Target, the glutaredoxin-like domain (DUF836): MGGMTPLPRMSRKAQAPGRRRPPEERLVTLIGKPGCHLCDDARRIVADVCGRTGAAWEEKDITRDAELHRRYWEQIPVVLVDGEQHDFWRVDAERLRRALGA

Starting antibody Fv, numbered sequentially along each chain: VH: EVQLVQSGAEVKKPGSSVKVSCKASGGTFKDYVMSWVRQAPGQGLEWMGVIYPIGDPPDYAQKFQGRVTITADESTSTAYMELSSLRSEDTAVYYCARYSPGSSPNPQTYWGQGTLVTVSS VL: NFMLTQPHSVSESPGKTVTISCTRSSGSIRRSSVQWYQQRPGSAPTTVIYRNSIRASGVPDRFSGSIDSSSNSASLTISGLKTEDEADYYCQSYDQEEVRFVFGGGTKLTVL

Structure prediction before any mutation:
């Protein structure tokens, strides 16, 4: 079921950042770019962990957003959990699972 | 192989401007970020500003805001740094440095050979 | 924004090991990568270490880099010191919050 409907999550008005919320209420954001081998590796890990835990996830492309590019160009791939930077370029599945509360 | 070749040494009077060029060879110009760093005699490295490959506006160190202009010409793979209202304290070696994104297969930083700018009356 | 602090100088005998520290003043050292540059007298800087611990092309394996969260610092370690290692060494990070490059003050290594 995880990742089956990545469409907008408009039913939630106020998601508090926090480790106590269940994984299915959390959001993982992968920041990268096309043609990035490390980003492909990170994507596989993020998809697997989110699929197993029920967390939603999304991917953002720094080549399509100047602010993301200026902020993250040096570190991609970057993983955010509920908008907070969790890890960069090397993503550990166990660390991400723990951050999601699983 | 990546090489950064800078323009030659310059002697300038106070109040004038200098424009240093940095031509990159190897790799695609838009795949990296070009930074400018100077080093006054006997001193450490001082960051001046950076230009991004995809038309983002440059960012400048606060100390140089208003006096430095960094530009790039993608067609010639050349970056430029212009420093105006020169003072004797601006006497330094000026370096360009290429930074690659973390996703790059070879993300190490490459440095130009340096350009000595001497400001004297 | 943050600063990177290095010792002004270190010295050690040929064949020995030296460690040069680079301490971040605020925010975690893990927030961005740390680069290390070597500058021999009269020369441009060259990269020794990037991404905290990866040696640049052509750099001998006696050079190594590491990160320590408890001291909020990075370290450049040079074992088997040679006289040719005598140089200035700079650490550098990127401040993504302020969009700027941060250099340490530099460390002069003397090999006696």
């Amino acid at each position: 079921m995880g990742g089956m409907t990545p469409l907008p999550r408009m039913s939630r008005k106020a998601q508090a950042p926090g480790r106590r919320r269940p994984p299915e209420e959390r959001l993982v954001t992968l920041i990268g770019k096309p043609g990035c081998h490390l980003c492909d590796d990170a994507r596989r890990i993020v998809a697997d962990v989110c699929g197993r835990t029920g967390a939603a996830w999304e991917e953002k492309d720094i080549t399509r957003d100047a602010e993301l590019h200026r902020r993250y160009w040096e570190q991609i791939p970057v993983v955010l959990v509920d908008g907070e930077q969790h890890d960069f370029w090397r993503v550990d599945a166990e660390r991400l699972r723990r951050a999601l509360g699983a | 192989e990546v090489q950064l070749v800078q323009s030659g040494a310059e002697v300038k009077k106070p109040g004038s401007s200098v424009k240093v060029s940095c031509k990159a060879s190897g790799g695609t110009f838009k795949d990296y970020v070009m930074s400018w760093v100077r080093q006054a005699p006997g001193q450490g490295l001082e960051w001046m500003g950076v230009i991004y490959p995809i038309g983002d506006p440059p960012d400048y160190a606060q100390k140089f805001q208003g006096r430095v202009t960094i530009t790039a010409d993608e067609s010639t793979s050349t970056a430029y740094m212009e420093l105006s209202s020169l003072r004797s304290e601006d006497t330094a070696v000026y370096y360009c440095a290429r930074y690659s994104p973390g996703s790059s297969p070879n993300p190490q930083t490459y440095w130009g050979q340096g350009t000595l700018v001497t400001v004297s009356s | 924004n943050f600063m990177l602090t290095q010792p002004h100088s270190v010295s050690e005998s040929p064949g020995k090991t030296v460690t040069i520290s680079c301490t971040r003043s605020s925010g975690s050292i893990r927030r961005s990568s740390v680069q290390w540059y070597q500058q021999r007298p009269g020369s441009a800087p060259t990269t020794v270490i990037y991404r905290n611990s990866i040696r640049a092309s052509g750099v001998p394996d006696r050079f190594s880099g590491s990160i320590d969260s408890s001291s909020n610092s990075a370290s450049l370690t040079i074992s088997g010191l040679k006289t040719e290692d005598e140089a200035d060494y700079y650490c550098q990070s990127y401040d993504q919050e302020e969009v700027r490059f941060v250099f340490g003050g530099g460390t002069k290594l003397t090999v006696l």

All structures and binding effects here were computed, not measured, so read them as predictions.

In the first trial, heavy P57V and P101L made the predicted bond with the target far stronger than in the starting design. In CDR-H3, heavy P101 had only grazed target W73 and E74, whereas leucine packed against target K33, W73 and I76. Heavy position 57 had no lasting contact with either side chain. Elsewhere, heavy Y52 reached target W73 and heavy I54 reached target T63, although hydrogen bonds to target H69 and E74 were lost. The added nonpolar packing probably outweighed those losses, but neither mutation was tested alone. This variant became the parent sequence, the best design so far and the base for further mutations.

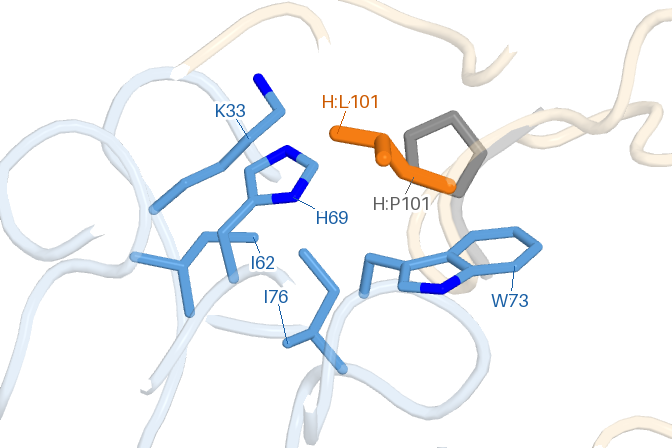
Heavy P101L beside target K33, W73 and I76, with the old side chain gray, the new one orange and target residues blue. Dashes in these pictures mark polar contacts in a single prediction; the text goes by what most predictions agree on, which may be fewer bonds.

Carrying heavy D31W and V33R, the binder was predicted to bind far worse than the parent sequence. In CDR-H1, heavy D31 had brushed target K33, and heavy V33 had rested against target W73. The variant could not be placed reliably, so its contacts were unknown. A long, charged arginine may have fitted poorly where a compact valine had met the tryptophan ring. Neither mutation was kept.

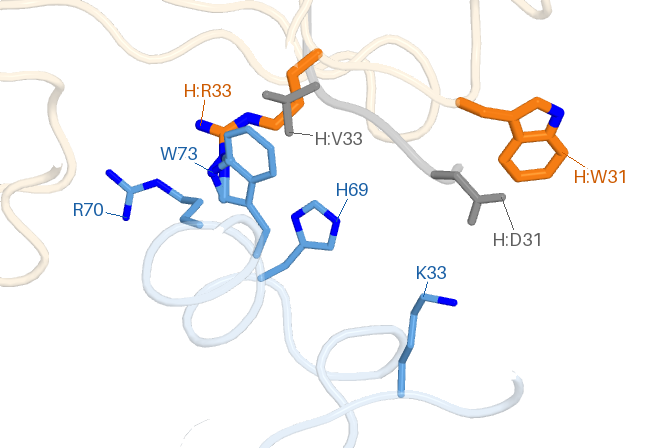
Heavy V33R and D31W, with target K33, H69, R70 and W73.

Heavy P53Q with light S32N seemed to enhance predicted affinity. Heavy P53 had leaned on target H69, but glutamine found no stable partner, while light position 32 only skimmed target Q75 before and after. Light Y94 also stopped packing against target E74, and light R31 came near the similarly charged target R71. These contacts did not explain the gain. Both mutations entered the parent sequence.

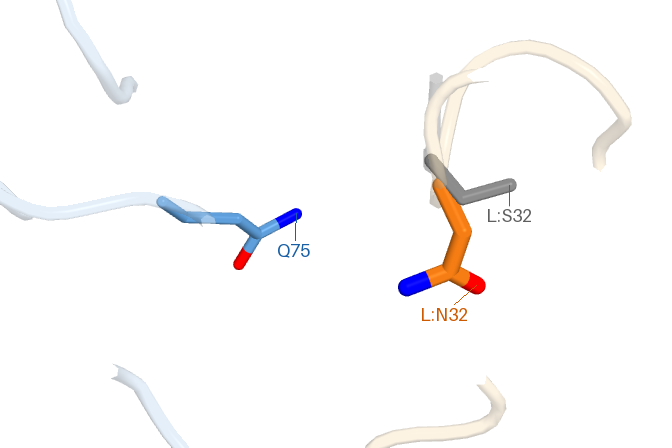
Light S32N beside target Q75.

In the variant with heavy G102W and light R30I, modelled binding was far weaker than in the parent sequence. Heavy G102 had formed a backbone hydrogen bond with target W73, and tryptophan traded it for packing on target W89. Its neighbours suffered too: heavy L101 lost its packing on target I76, and heavy S103 its backbone bond to that residue. The salt bridge from heavy D31 to target K33 also broke, while light position 30 stayed at the fringe of target F88. Glycine's small size and flexibility plausibly let CDR-H3 lie close to the target backbone. The pair was discarded.

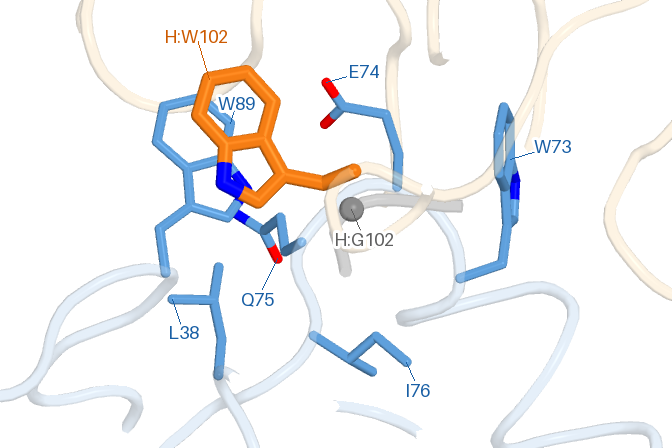
Heavy G102W, with target W73, E74, I76 and W89.

With heavy V33T and light Q96I, the binder was expected to bind far worse than the parent sequence. Threonine still met target W73, though with a more polar surface. In CDR-L3, light Q96 had hydrogen-bonded to target Q75, Q85 and the R71 backbone, whereas isoleucine, lacking a polar group, merely lay against R71. Light Y94 also lost its hydrogen bonds to target R70 and W73. Disruption of this polar network was a likely cost, and the parent sequence stood.

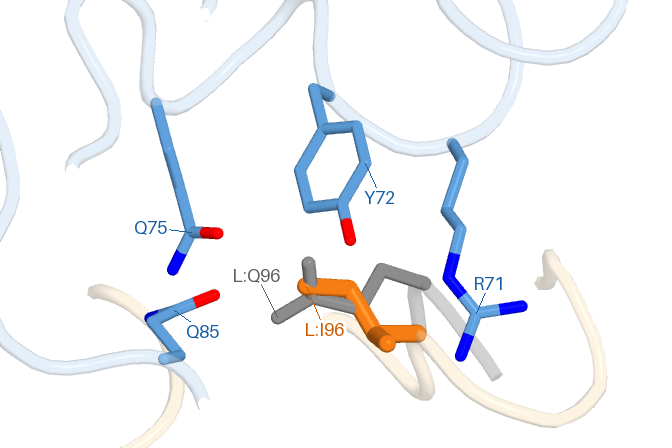
Light Q96I among target R71, Y72, Q75 and Q85.

Heavy I54Y with light R51Y and Y94T appeared to diminish predicted affinity sharply. Heavy I54 had packed against target T63 and H69, and light R51 against target W89. Light Y94 had both packed against and hydrogen-bonded to target W73, and had bonded to the target R70 backbone. Threonine was probably too short to do the same, but no trustworthy complex emerged to show which change mattered. None was retained.

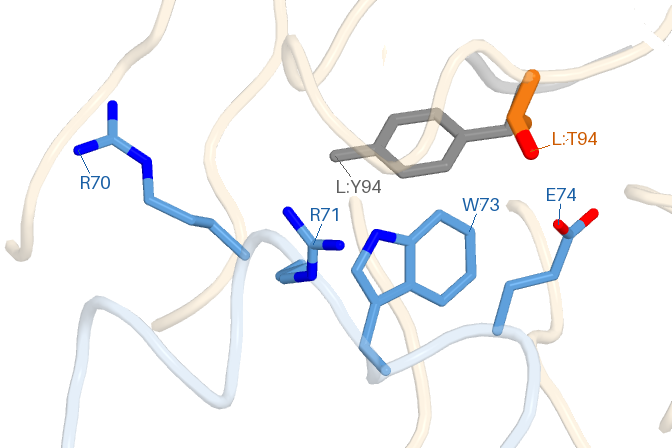
Light Y94T near target R70, R71, W73 and E74, with the variant laid onto the earlier design's pose.

In the heavy V33P and I54L variant, the computed interaction was far weaker than in the parent sequence. Proline kept contact with target W73 and added H69, but leucine lost isoleucine's hold on target T63 and H69. CDR-H3 loosened as well, with heavy L101 leaving target K33 and I76 and heavy G102 losing its backbone bond to target W73. Keeping the side chains nonpolar was apparently not enough when their shapes changed. Both mutations were dropped.

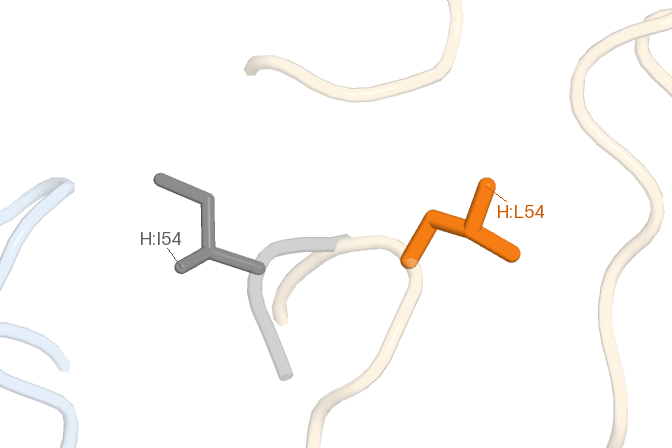
Heavy I54L, with the old binder laid onto the new pose and no target residue near enough to draw.

Carrying heavy L101W and light R31Q, the binder was predicted to bind worse than the parent sequence. Tryptophan retained target K33 and I76 but lost W73, and heavy S103 came away from target I76, suggesting that the larger ring displaced the loop. Light Q31 kept the backbone hydrogen bond to target Q75 and removed a positive charge near target R71. Any relief from repulsion was insufficient, and the parent sequence was unchanged.

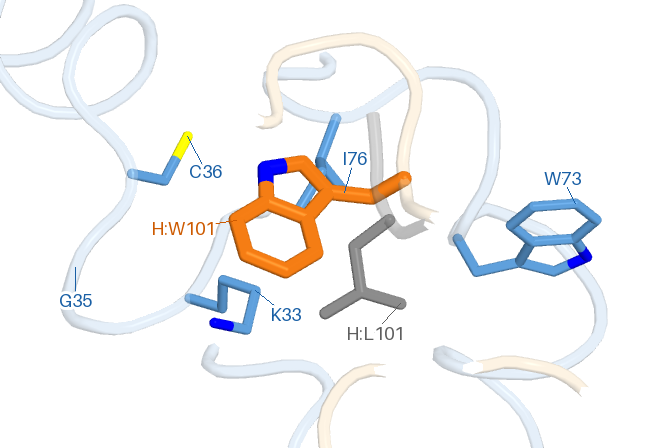
Heavy L101W near target K33, W73 and I76, with the old binder laid onto the new pose.

Light R51E and Y94L seemed to lower modelled affinity. Light R51 had lain against target W89, whereas glutamate made no persistent contact. Leucine at light position 94, without tyrosine's ring or hydroxyl, left target R70 and W73 and met W89 as the binder adopted a different pose. The original residues may therefore have helped set the orientation, and both stayed in the parent sequence.

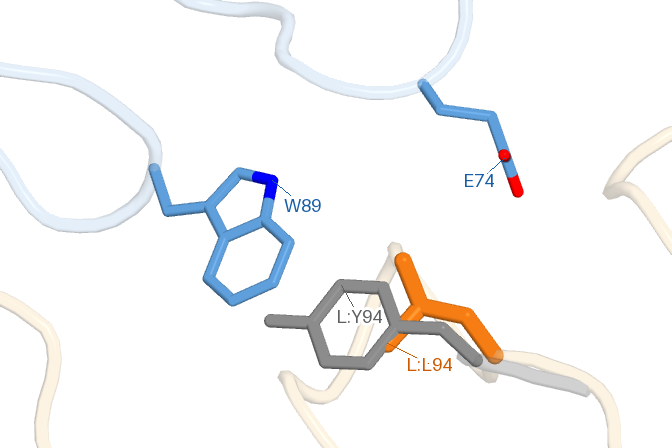
Light Y94L near target E74 and W89, with the old binder laid onto the new pose.

In the variant with heavy G55V, heavy S100G and light E97D, the predicted bond was stronger than in the parent sequence. Heavy G55 had offered no regular contact, but valine extended CDR-H2 onto target T63 and the helical A66 and H69. Heavy position 100 still only grazed target W73, and the shorter light D97 preserved the salt bridge to target R71. Light N32 gained a hydrogen bond to target E74, while some packing on target I76 and W89 was lost. The valine's new surface was a plausible contributor, though the trial did not isolate it. All three mutations were carried forward.

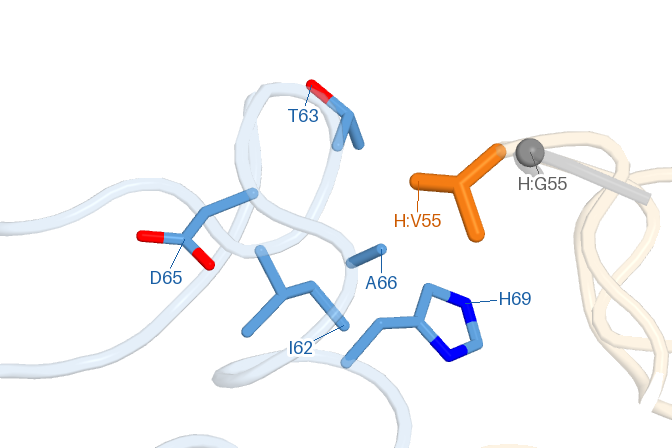
Heavy G55V beside target T63, A66 and H69.

With heavy V55M and S103W, the binder was expected to bind worse than this new parent sequence. Methionine kept valine's partners and also reached target D65. Heavy W103 preserved the backbone bond to target I76 but shifted its packing from target C36 and I76 to L38 and W89, and heavy G102 lost its backbone bond to target E74. The extra bulk may have spoiled a close fit. Neither mutation was kept.

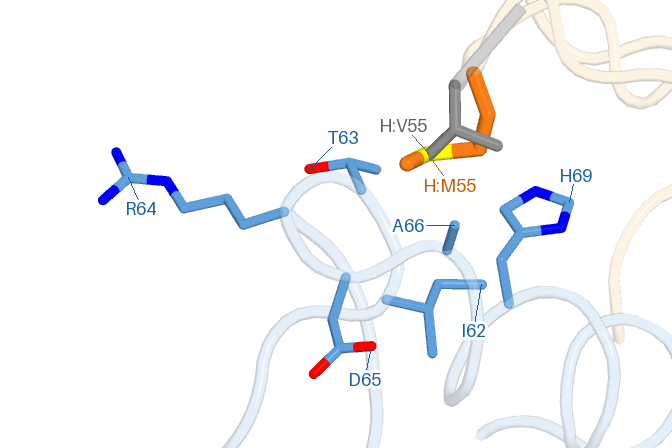
Heavy V55M beside target T63, D65, A66 and H69.

Heavy V33I and light F101Y appeared to reduce computed affinity. Both positions packed against target W73 before and after, so the contacts left the decline unexplained. There may have been little room around that ring for an added methyl or hydroxyl group. The parent sequence stood.

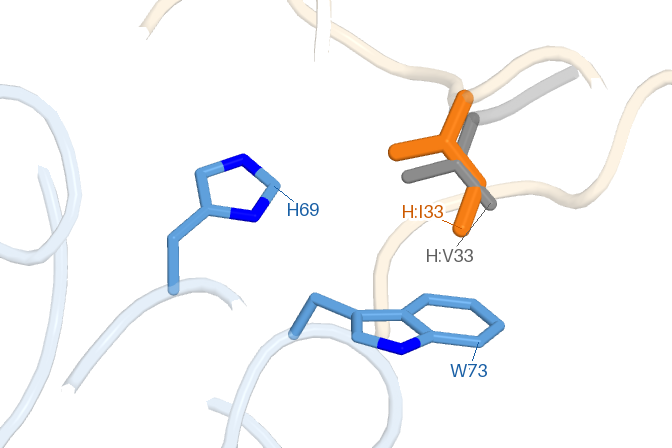
Heavy V33I, with target H69 and W73.

In the variant with heavy V33L and light S33R, predicted binding was weaker than in the parent sequence. Leucine kept target W73 and added H69, while arginine engaged target E74 and W89, which serine had scarcely reached. However, heavy D31 lost its salt bridge to target K33, and heavy G102 its backbone bond to target E74. The new contacts apparently failed to repay these losses, and the pair was set aside.

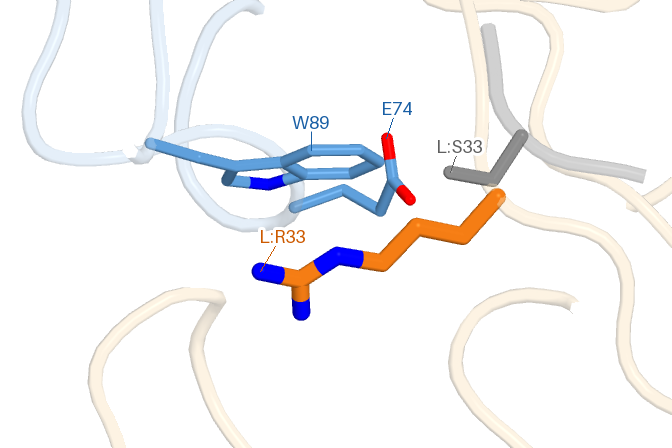
Light S33R beside target E74 and W89.

Carrying heavy I54H and light F101L, the binder was modelled as binding worse than the parent sequence. Histidine touched target T63 as isoleucine had, but leucine lost phenylalanine's contact with target W73. That missing aromatic packing may have outweighed gains elsewhere at target E74, I76 and W89. Neither mutation advanced.

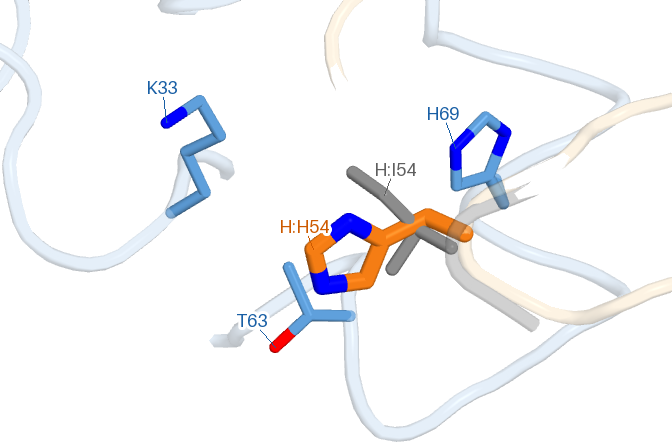
Heavy I54H, with target K33, T63 and H69.

Heavy I54T and light R51V seemed to diminish predicted affinity. Threonine kept target T63 and added packing and a hydrogen bond with H69, while valine, like arginine, met target W89. Heavy G102 lost its backbone bond to target E74, but the contacts otherwise offered little explanation. The parent sequence was retained.

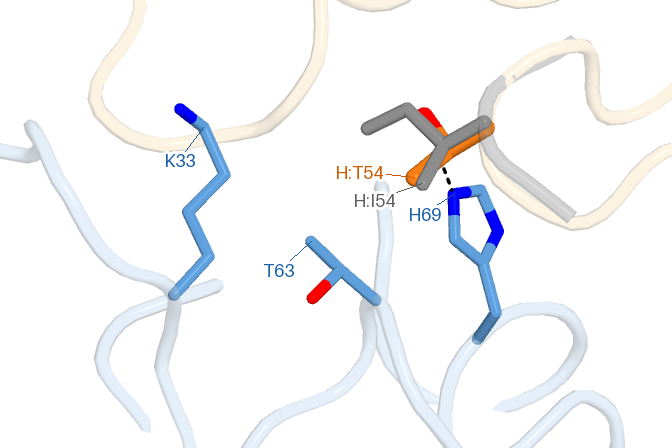
Heavy I54T, with target K33, T63 and H69.

The best design overall came from the tenth trial and was predicted to bind far better than the start. It carried heavy P53Q, G55V, P57V, S100G and P101L with light S32N and E97D: VH: EVQLVQSGAEVKKPGSSVKVSCKASGGTFKDYVMSWVRQAPGQGLEWMGVIYQIVDVPDYAQKFQGRVTITADESTSTAYMELSSLRSEDTAVYYCARYGLGSSPNPQTYWGQGTLVTVSS VL: NFMLTQPHSVSESPGKTVTISCTRSSGSIRRNSVQWYQQRPGSAPTTVIYRNSIRASGVPDRFSGSIDSSSNSASLTISGLKTEDEADYYCQSYDQDEVRFVFGGGTKLTVL

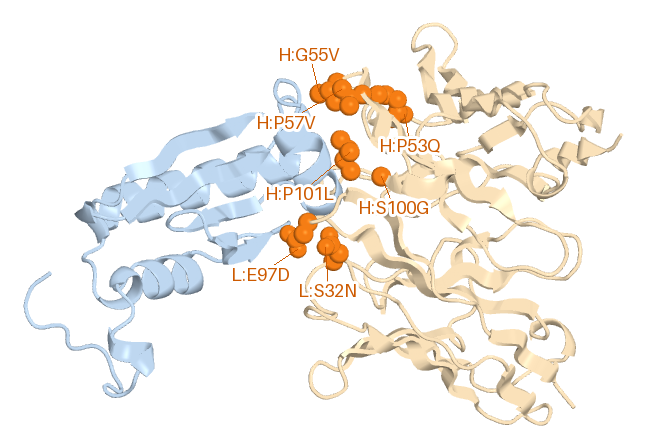
The final complex, with the target pale blue, the binder pale orange and side chains that differ from the start as orange spheres.

Taken together, the predictions favored a snug enclosure for target W73, built from compact heavy V33, aliphatic heavy L101, and the aromatic rings of heavy Y52 and Y99 and light Y94 and F101. Beside it, they favored branched nonpolar residues at heavy 54 and 55 over target T63, A66 and H69. Small residues at heavy 102 and 103 suited backbone bonding to target W73, E74 and I76. The preferred polar contacts included hydrogen bonds from light N32, Y94 and Q96, and acidic side chains at heavy 31, heavy 59 and light 97 facing target K33, R70 and R71, respectively. Light R51 covered target W89.

The predictions disfavored variants that put tryptophan at heavy 101 to 103, removed the hydrogen-bonding groups of light 94 or 96, or replaced heavy V33, heavy I54, light R51 or light F101. Because mutations always came in combinations, these preferences remained inferences about any single position. Added contacts often failed to improve predicted binding when they came at the expense of CDR-H3's backbone hydrogen bonds.